# A nanobody against a Companilactobacillus bacteriocin immunity protein

The starting design was a 116-residue nanobody that sat against a helix of its target, a bacteriocin immunity protein from Companilactobacillus, and reached across the following loop to a second helix.

Target: MGENLKTETFQIIDAMYNQLHNEKRDQQILNILLKAGAALNKNVPPQIVATKTVNGFSLYILTHSNEIFGSKISQEISELTRISRVAGYQWSSTGLGDLRIQFE

Starting nanobody: QLQLVESGGGLVQAGGSMRLSCAASGTENIDLMGWHRQAPGKQRELVAKILNGVTLYDDSVKGRFTISRDNTKNTVYLQMNSLKVEDTAVYYCAAGSAWESSTYYWGQGTQVTVSS

In silico complex, binder last:
Amino acid sequence: MGENLKTETFQIIDAMYNQLHNEKRDQQILNILLKAGAALNKNVPPQIVATKTVNGFSLYILTHSNEIFGSKISQEISELTRISRVAGYQWSSTGLGDLRIQFE
Amino acid sequence: QLQLVESGGGLVQAGGSMRLSCAASGTENIDLMGWHRQAPGKQRELVAKILNGVTLYDDSVKGRFTISRDNTKNTVYLQMNSLKVEDTAVYYCAAGSAWESSTYYWGQGTQVTVSS
Repeated sequence: MGENLKTETFQIIDAMYNQLHNEKRDQQILNILLKAGAALNKNVPPQIVATKTVNGFSLYILTHSNEIFGSKISQEISELTRISRVAGYQWSSTGLGDLRIQFE
Repeated sequence: QLQLVESGGGLVQAGGSMRLSCAASGTENIDLMGWHRQAPGKQRELVAKILNGVTLYDDSVKGRFTISRDNTKNTVYLQMNSLKVEDTAVYYCAAGSAWESSTYYWGQGTQVTVSS
């Protein structure tokens, strides 16, 4: 389950990166995806990676009016949102606080 | 198709508070919602937007206004505190898809009048 979710999340991030890189999109948006991939390689839980990726894209869109990513990206954002809510991620309270912010 | 219904406007004295609501109904998928305002003789301008829990505010309202959303009701709120006469305007709800189209749907507007 966790291995499948990590693999699924990486495949989504990779597909988004390849499309947006080929479209020559702003490096700021590409860097969000590069950091997401790096976080998965460091075993950050996929639910946290998905949350931070969706939040990063949302902030970018709010500050860059009229940029349209298209239906494929919209579907991938929806899948990341689903992943962010998948049970099975253990929140640790061993003095580390809310682990949602350990995206690096 | 999408329908937006604003409520909560009216008359309030300066320094007071007011809460606007906007309910979205229809068959469209909506992820971006916001508030704009238009004062007499001025162009419509952004007040606040919300997308996936991330918010953006015009500088003139930061610290005084709060946008929030109840996704189970497809309803966006604007809590307005420390109101000034300059906040007097027609307030418009806006909603749309952030990813696939830049088309906004607009409500009919609700008048907010701040008196001294």

Residues are numbered sequentially along each chain, not by an antibody scheme. All structures were predicted, and all outcomes were calculated at the modelled interface rather than measured.

CDR2 covered the first helix. Its Lys49, Leu51, Val54 and Leu56 surrounded target Leu62, while Asn52 hydrogen-bonded to target Ser58. In CDR3, Trp99 lay among mostly hydrophobic side chains and bonded to the target loop through its backbone, while Glu100 met the second helix. Each round mutated the working design, the best sequence found up to that point.

## The CDR3 edge and the patch around target Leu62

Round 1 introduced S101R/S102P at two CDR3 serines that only grazed target Ile68. The calculation favored the pair, which entered the working design. Pro102 now packed against Ile68, while Arg101 still hardly reached it. Proline may have added nonpolar contact and stiffened the loop, although its effect was not isolated.

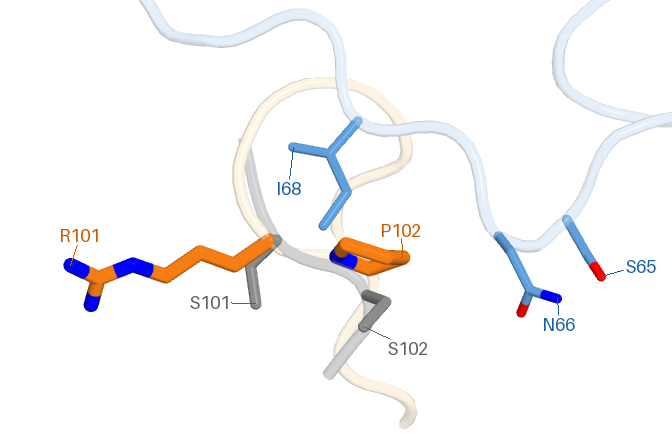
S101R/S102P, with old side chains in gray, new ones in orange, and target Ser65, Asn66 and Ile68 in blue. In every panel, a dashed line is a polar contact in that particular model; the text follows the consensus of the predictions, so the two can differ.

In round 2, L56G/R101Y replaced a leucine resting on target Leu62 and the arginine near target Ile68. This was strongly disfavored, and no reliable binding arrangement emerged. Glycine has no side chain, so lost cover over Leu62 is one possible cause.

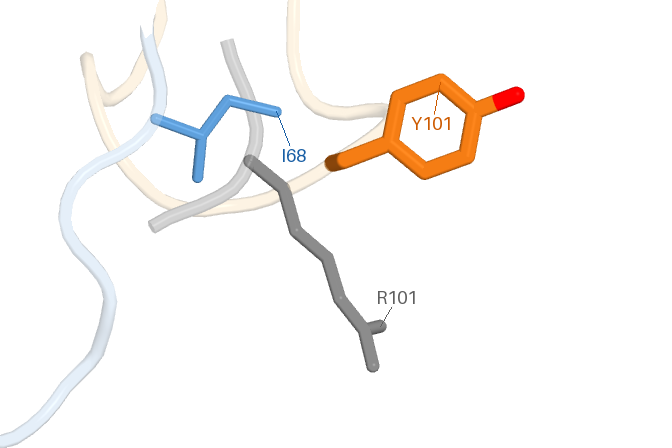
R101Y beside target Ile68, overlaid on the earlier pose.

Round 3, K49W/L56W, changed two residues that lay against target Leu62, the lysine also hydrogen-bonding to its backbone. The calculation strongly disfavored the variant and could not place it with confidence. Two bulky indoles may have crowded the helix.

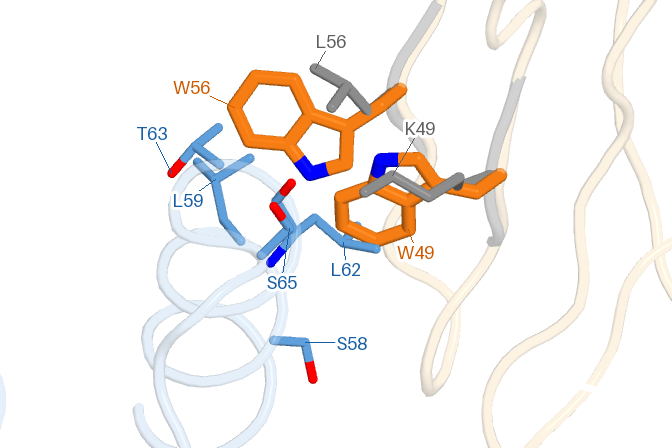
K49W/L56W on the earlier pose, near target Leu59, Leu62 and Thr63.

Round 4 combined L56Q/E100S, altering the same leucine and a glutamate that touched target Ser71 and hydrogen-bonded to Ser74. The pair was heavily disfavored, leaving the binding mode uncertain. Glutamine is a more polar partner for Leu62, and serine may have been too short to reach Ser74.

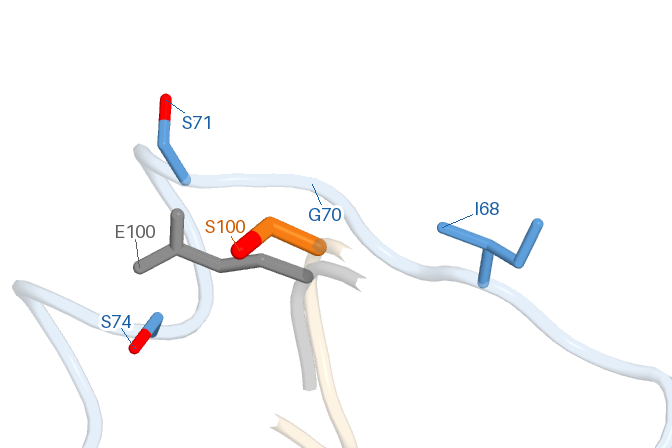
E100S with target Gly70, Ser71 and Ser74.

## CDR1 and the helix-facing side of CDR2

Binder Leu32 brushed target Leu62, and binder Val54 nestled among target Asn55, Ser58, Leu59 and Leu62. Round 5 changed both with L32D/V54Y, which the calculation strongly disfavored. No dependable complex was predicted. Either a charge near Leu62 or a large ring in the valine's place could have disturbed the fit.

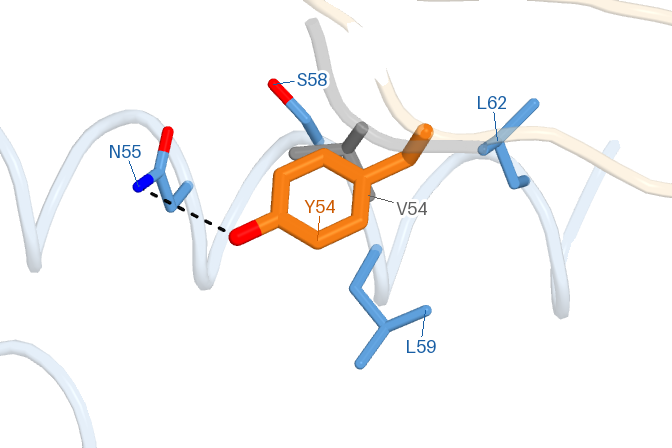
V54Y with target Asn55, Ser58, Leu59 and Leu62.

Round 6, V54Y/E100Y, replaced that valine on the first helix and the glutamate bonded to target Ser74. It was disfavored, though less severely than round 5. Its placement was again uncertain, so the effects of the two tyrosines could not be traced.

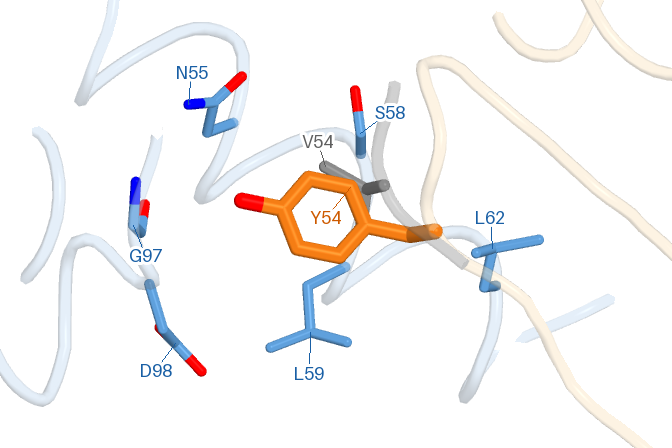
V54Y with target Asn55, Ser58, Leu59, Leu62, Gly97 and Asp98.

Round 7 made N29I/I30V at two CDR1 positions without consistent target contact. The calculation favored these mutations, and they were carried forward. Neither new residue made steady contact either, so the contacts do not explain the gain. An indirect effect on loop shape is possible.

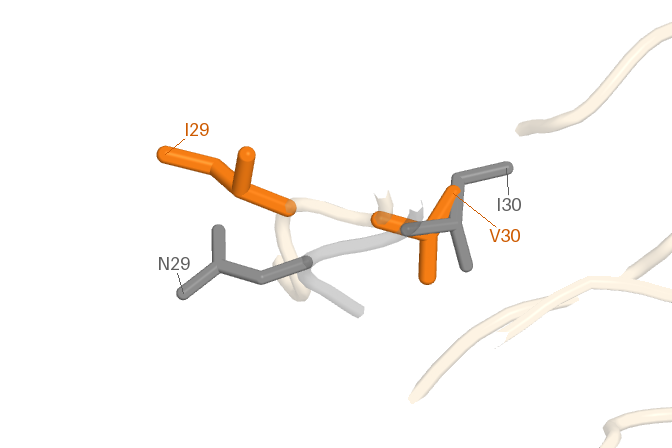
N29I/I30V, with no target residue near enough to draw.

In round 8, L32I/L51Y altered the leucine skimming target Leu62 and another that lay on target Ser58 and Leu62. The result was strongly disfavored and had no well-defined orientation. Tyrosine may have been too large for position 51, though branching at position 32 could also have mattered.

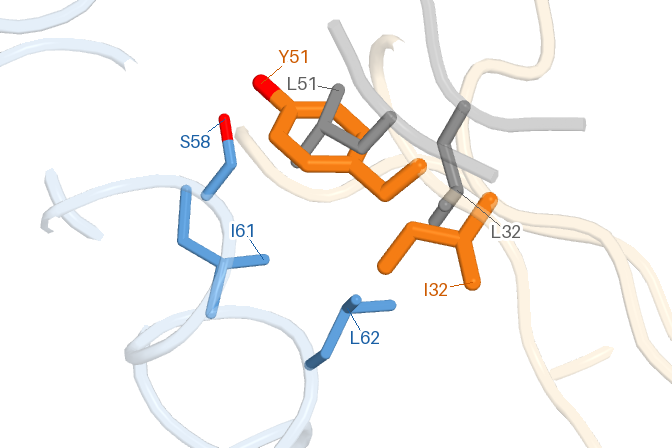
L32I/L51Y with target Ser58, Ile61 and Leu62.

## CDR3 along the target loop

Round 9 tested L56W/W99N. Binder Leu56 now touched target Thr63 as well as Leu62. Trp99 contacted target Phe57, Ile61, Phe69, Ser74 and Ile77, with backbone hydrogen bonds to Phe69 and Gly70. The calculation heavily disfavored the change and yielded no trustworthy complex. Small, polar asparagine probably could not replace the indole's broad hydrophobic surface, and tryptophan at 56 may have added strain.

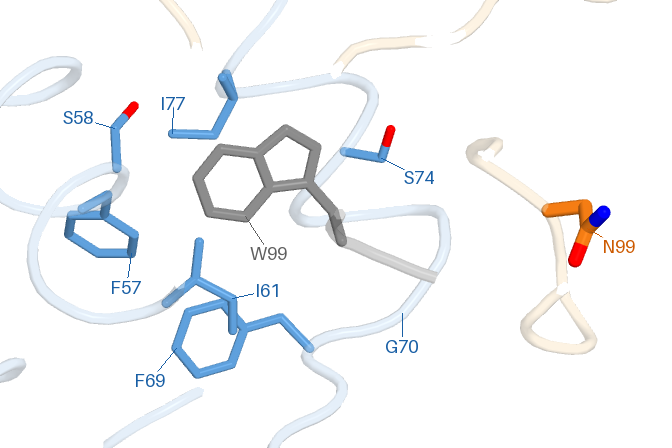
W99N on the earlier pose, among target Phe57, Ile61, Phe69 and Ile77.

Round 10, K49Y/A98N, replaced the lysine bonded to target Leu62 and an alanine at the fringe of target Ile61 and Glu67. It was strongly disfavored, and the nanobody's position became uncertain. A rigid tyrosine may have been unable to reproduce the flexible lysine's hydrogen bond.

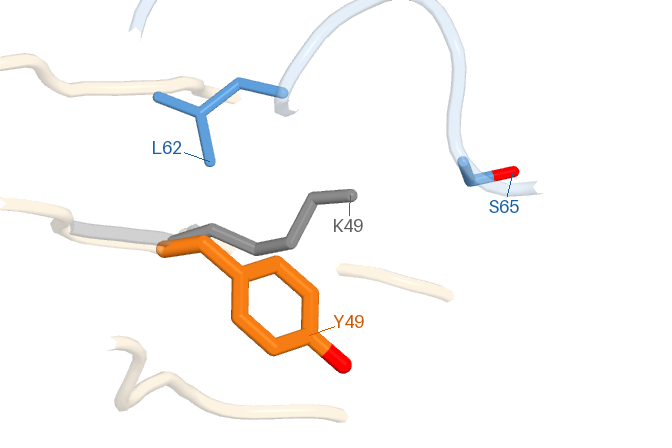
K49Y on the earlier pose, beside target Leu62 and Ser65.

Round 11 introduced G96R/R101S at two CDR3 positions that then lacked steady target contact. The calculation strongly favored this variant, which became the working design. Arg96 hydrogen-bonded to the backbone of target Ser65, and the restored Ser101 grazed Ile68. Elsewhere, binder Leu32 gained packing with target Leu62, and binder Leu51 with Ile61. The long arginine plausibly tethered the loop and helped seat the interface, although the two mutations were not tested separately.

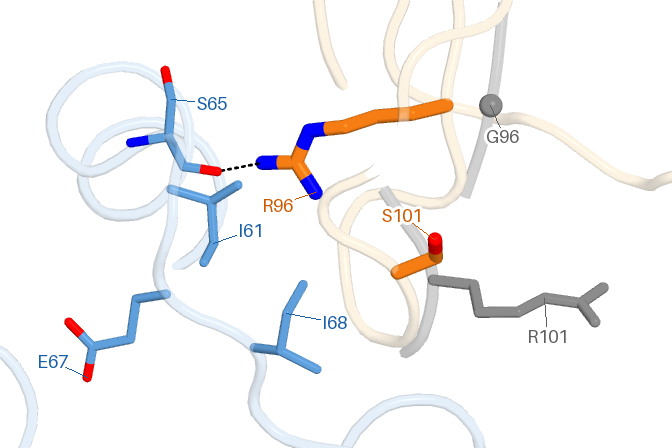
G96R/R101S with target Ile61, Ser65, Glu67 and Ile68.

In round 12, A98S/P102S changed the alanine near target Ile61 and Glu67 and the proline on target Ile68. The pair was strongly disfavored. Ser98 pressed against Ile61, while Ser102 met target Asn66 instead of Ile68. A hydroxyl beside a hydrophobic side chain and the loss of the proline's packing may both have been costly.

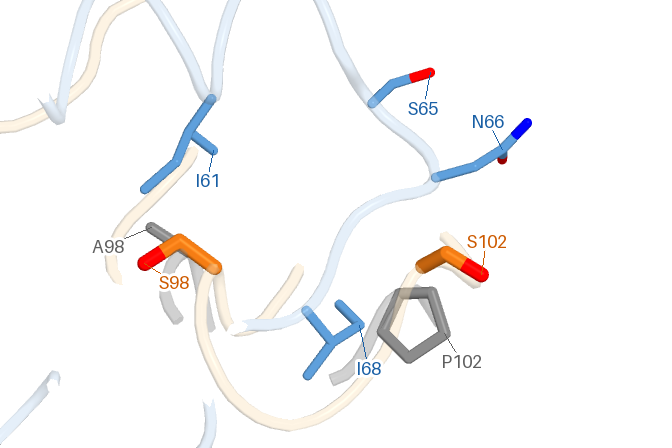
A98S/P102S with target Ile61, Asn66 and Ile68.

Round 13, S101D/P102I, replaced the serine that grazed target Ile68 and the proline that rested on it. The calculation disfavored it by a wide margin, without settling on a binding mode. Isoleucine is nonpolar but lacks proline's backbone constraint, so a looser loop or the neighboring new charge could have been responsible.

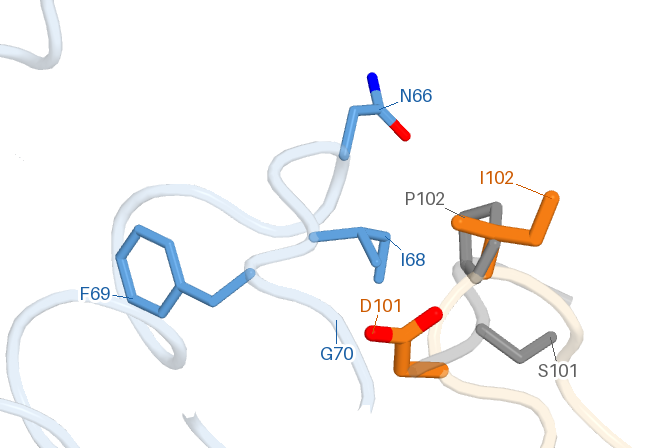
S101D/P102I on the earlier pose, near target Asn66, Ile68 and Phe69.

## Contacts across the two helices

Round 14 applied K49V/E100L to the residues that hydrogen-bonded to target Leu62 and Ser74, respectively. This was strongly disfavored and gave no reliable geometry. Neither new side chain can form a hydrogen bond, which suggests that nonpolar contact was insufficient at one or both sites.

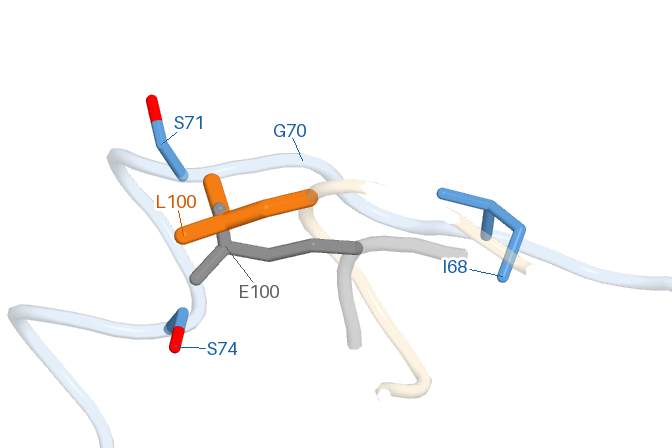
E100L on the earlier pose, beside target Gly70, Ser71 and Ser74.

In round 15, L56K/S101H changed the leucine covering target Leu62 and Thr63 and the serine near target Ile68. The calculation heavily disfavored the variant and left its placement unresolved. A charged lysine was probably a poor substitute on this largely nonpolar patch, though the histidine's share is unknown.

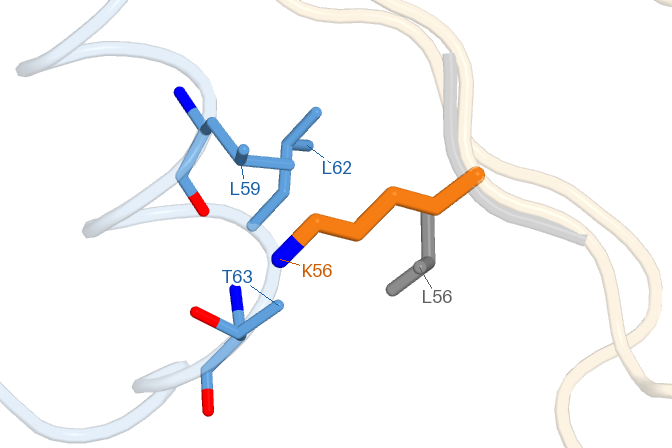
L56K on the earlier pose, with target Leu59, Leu62 and Thr63.

Round 16 made N52T/W99Q. Binder Asn52 had touched target Val54 and bonded to Ser58, while Trp99 had occupied the hydrophobic site around target Phe57. The mutations were strongly disfavored, with no convincing complex predicted. Threonine may have missed the hydrogen bond, and glutamine offers little nonpolar surface compared with tryptophan.

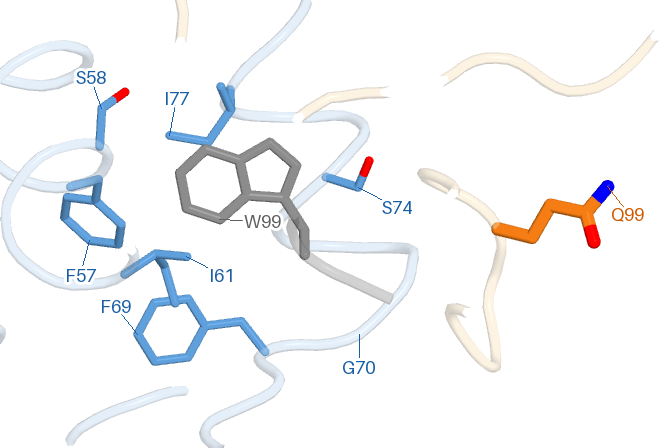
W99Q on the earlier pose, among target Phe57, Ile61, Phe69 and Ile77.

Round 17, A98V/Y104V, replaced the alanine bordering target Ile61 and a tyrosine with no lasting target contact. The calculation strongly disfavored it. Val98 packed against Ile61, but Trp99 lost its contact with target Phe57 and its backbone bond to Phe69, and Glu100 lost contact with target Ser71. Added bulk at 98 or reduced support from 104 may have shifted CDR3.

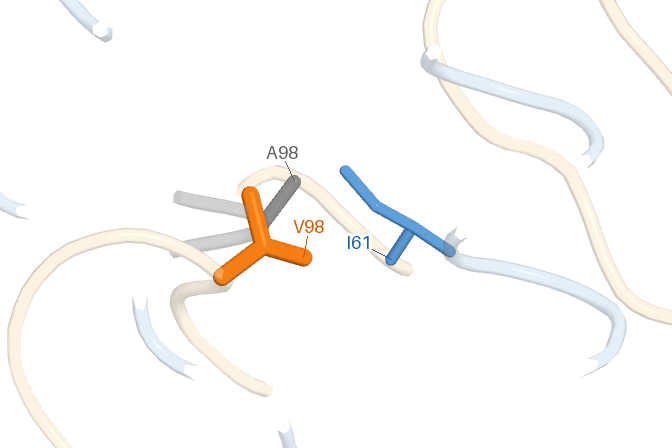
A98V beside target Ile61.

In round 18, V54N/A98S altered the binder valine spanning target Asn55, Ser58, Leu59 and Leu62, together with the alanine near Ile61. The variant was strongly disfavored. Asn54 gained a hydrogen bond to Asn55 but no longer reached Leu62, and Ser98 again lay against Ile61. The new bond apparently did not repay the cost of making these positions polar.

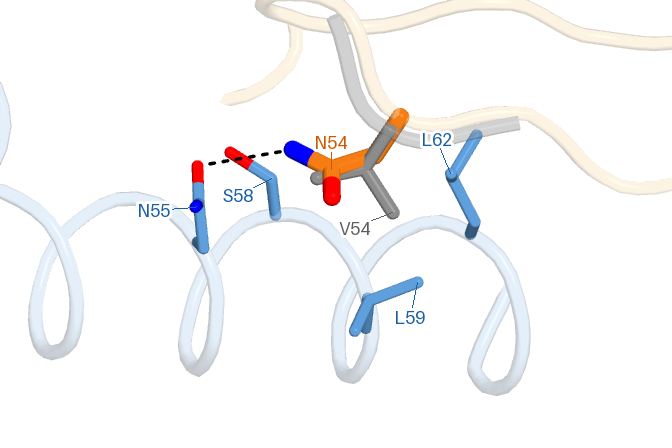
V54N with target Asn55, Ser58, Leu59 and Leu62.

Round 19, L56A/P102S, replaced the leucine on target Leu62 and Thr63 and the proline on target Ile68. The calculation strongly disfavored the pair and found no secure arrangement. Both mutations removed nonpolar surface, probably thinning the packing in two regions at once.

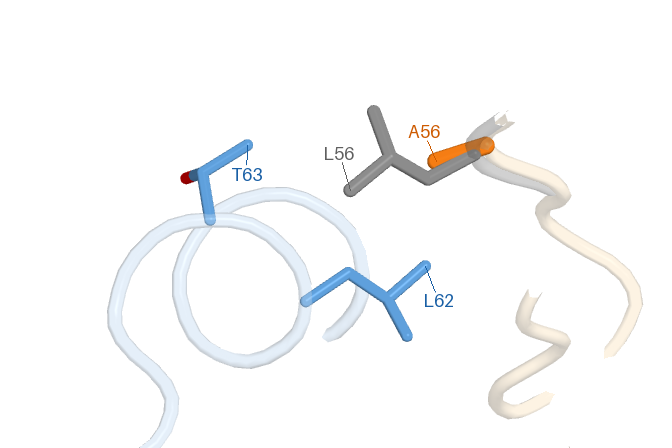
L56A on the earlier pose, beside target Leu62 and Thr63.

## The interface as a whole

The best design was the one from round 11, which differed from the start by N29I/I30V/G96R/S102P. The calculation strongly favored it over the starting nanobody and predicted its interface with confidence.

Final nanobody: QLQLVESGGGLVQAGGSMRLSCAASGTEIVDLMGWHRQAPGKQRELVAKILNGVTLYDDSVKGRFTISRDNTKNTVYLQMNSLKVEDTAVYYCAARSAWESPTYYWGQGTQVTVSS

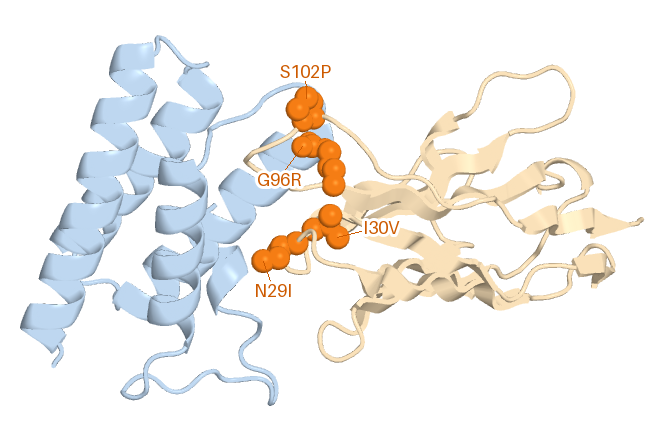
The final complex, with the target in pale blue, the nanobody in pale orange and the mutated side chains as orange spheres.

The predictions favored a binder that covered two hydrophobic regions. Around target Leu62, this meant the aliphatic side chains of Leu32, Leu51, Val54 and Leu56. Against target Phe57, Ile61, Phe69 and Ile77, it meant the large aromatic ring of Trp99, with a small alanine beside it at 98 and Pro102 on target Ile68. Polar side chains bordered these regions: Lys49 and Arg96 reached the target backbone at Leu62 and Ser65, while Asn52 and Glu100 bonded to target Ser58 and Ser74. Ile29 and Val30 were favored together without steady contact.

The calculation disfavored variants that placed aromatic rings at binder positions 49, 51, 54 or 56, shortened Leu56, made 54 or 56 polar, enlarged Ala98, or replaced Trp99, Pro102 or the hydrogen-bonding residues at 49, 52 and 100. Because every round changed two residues, these preferences are firmer as an overall pattern than at any single position.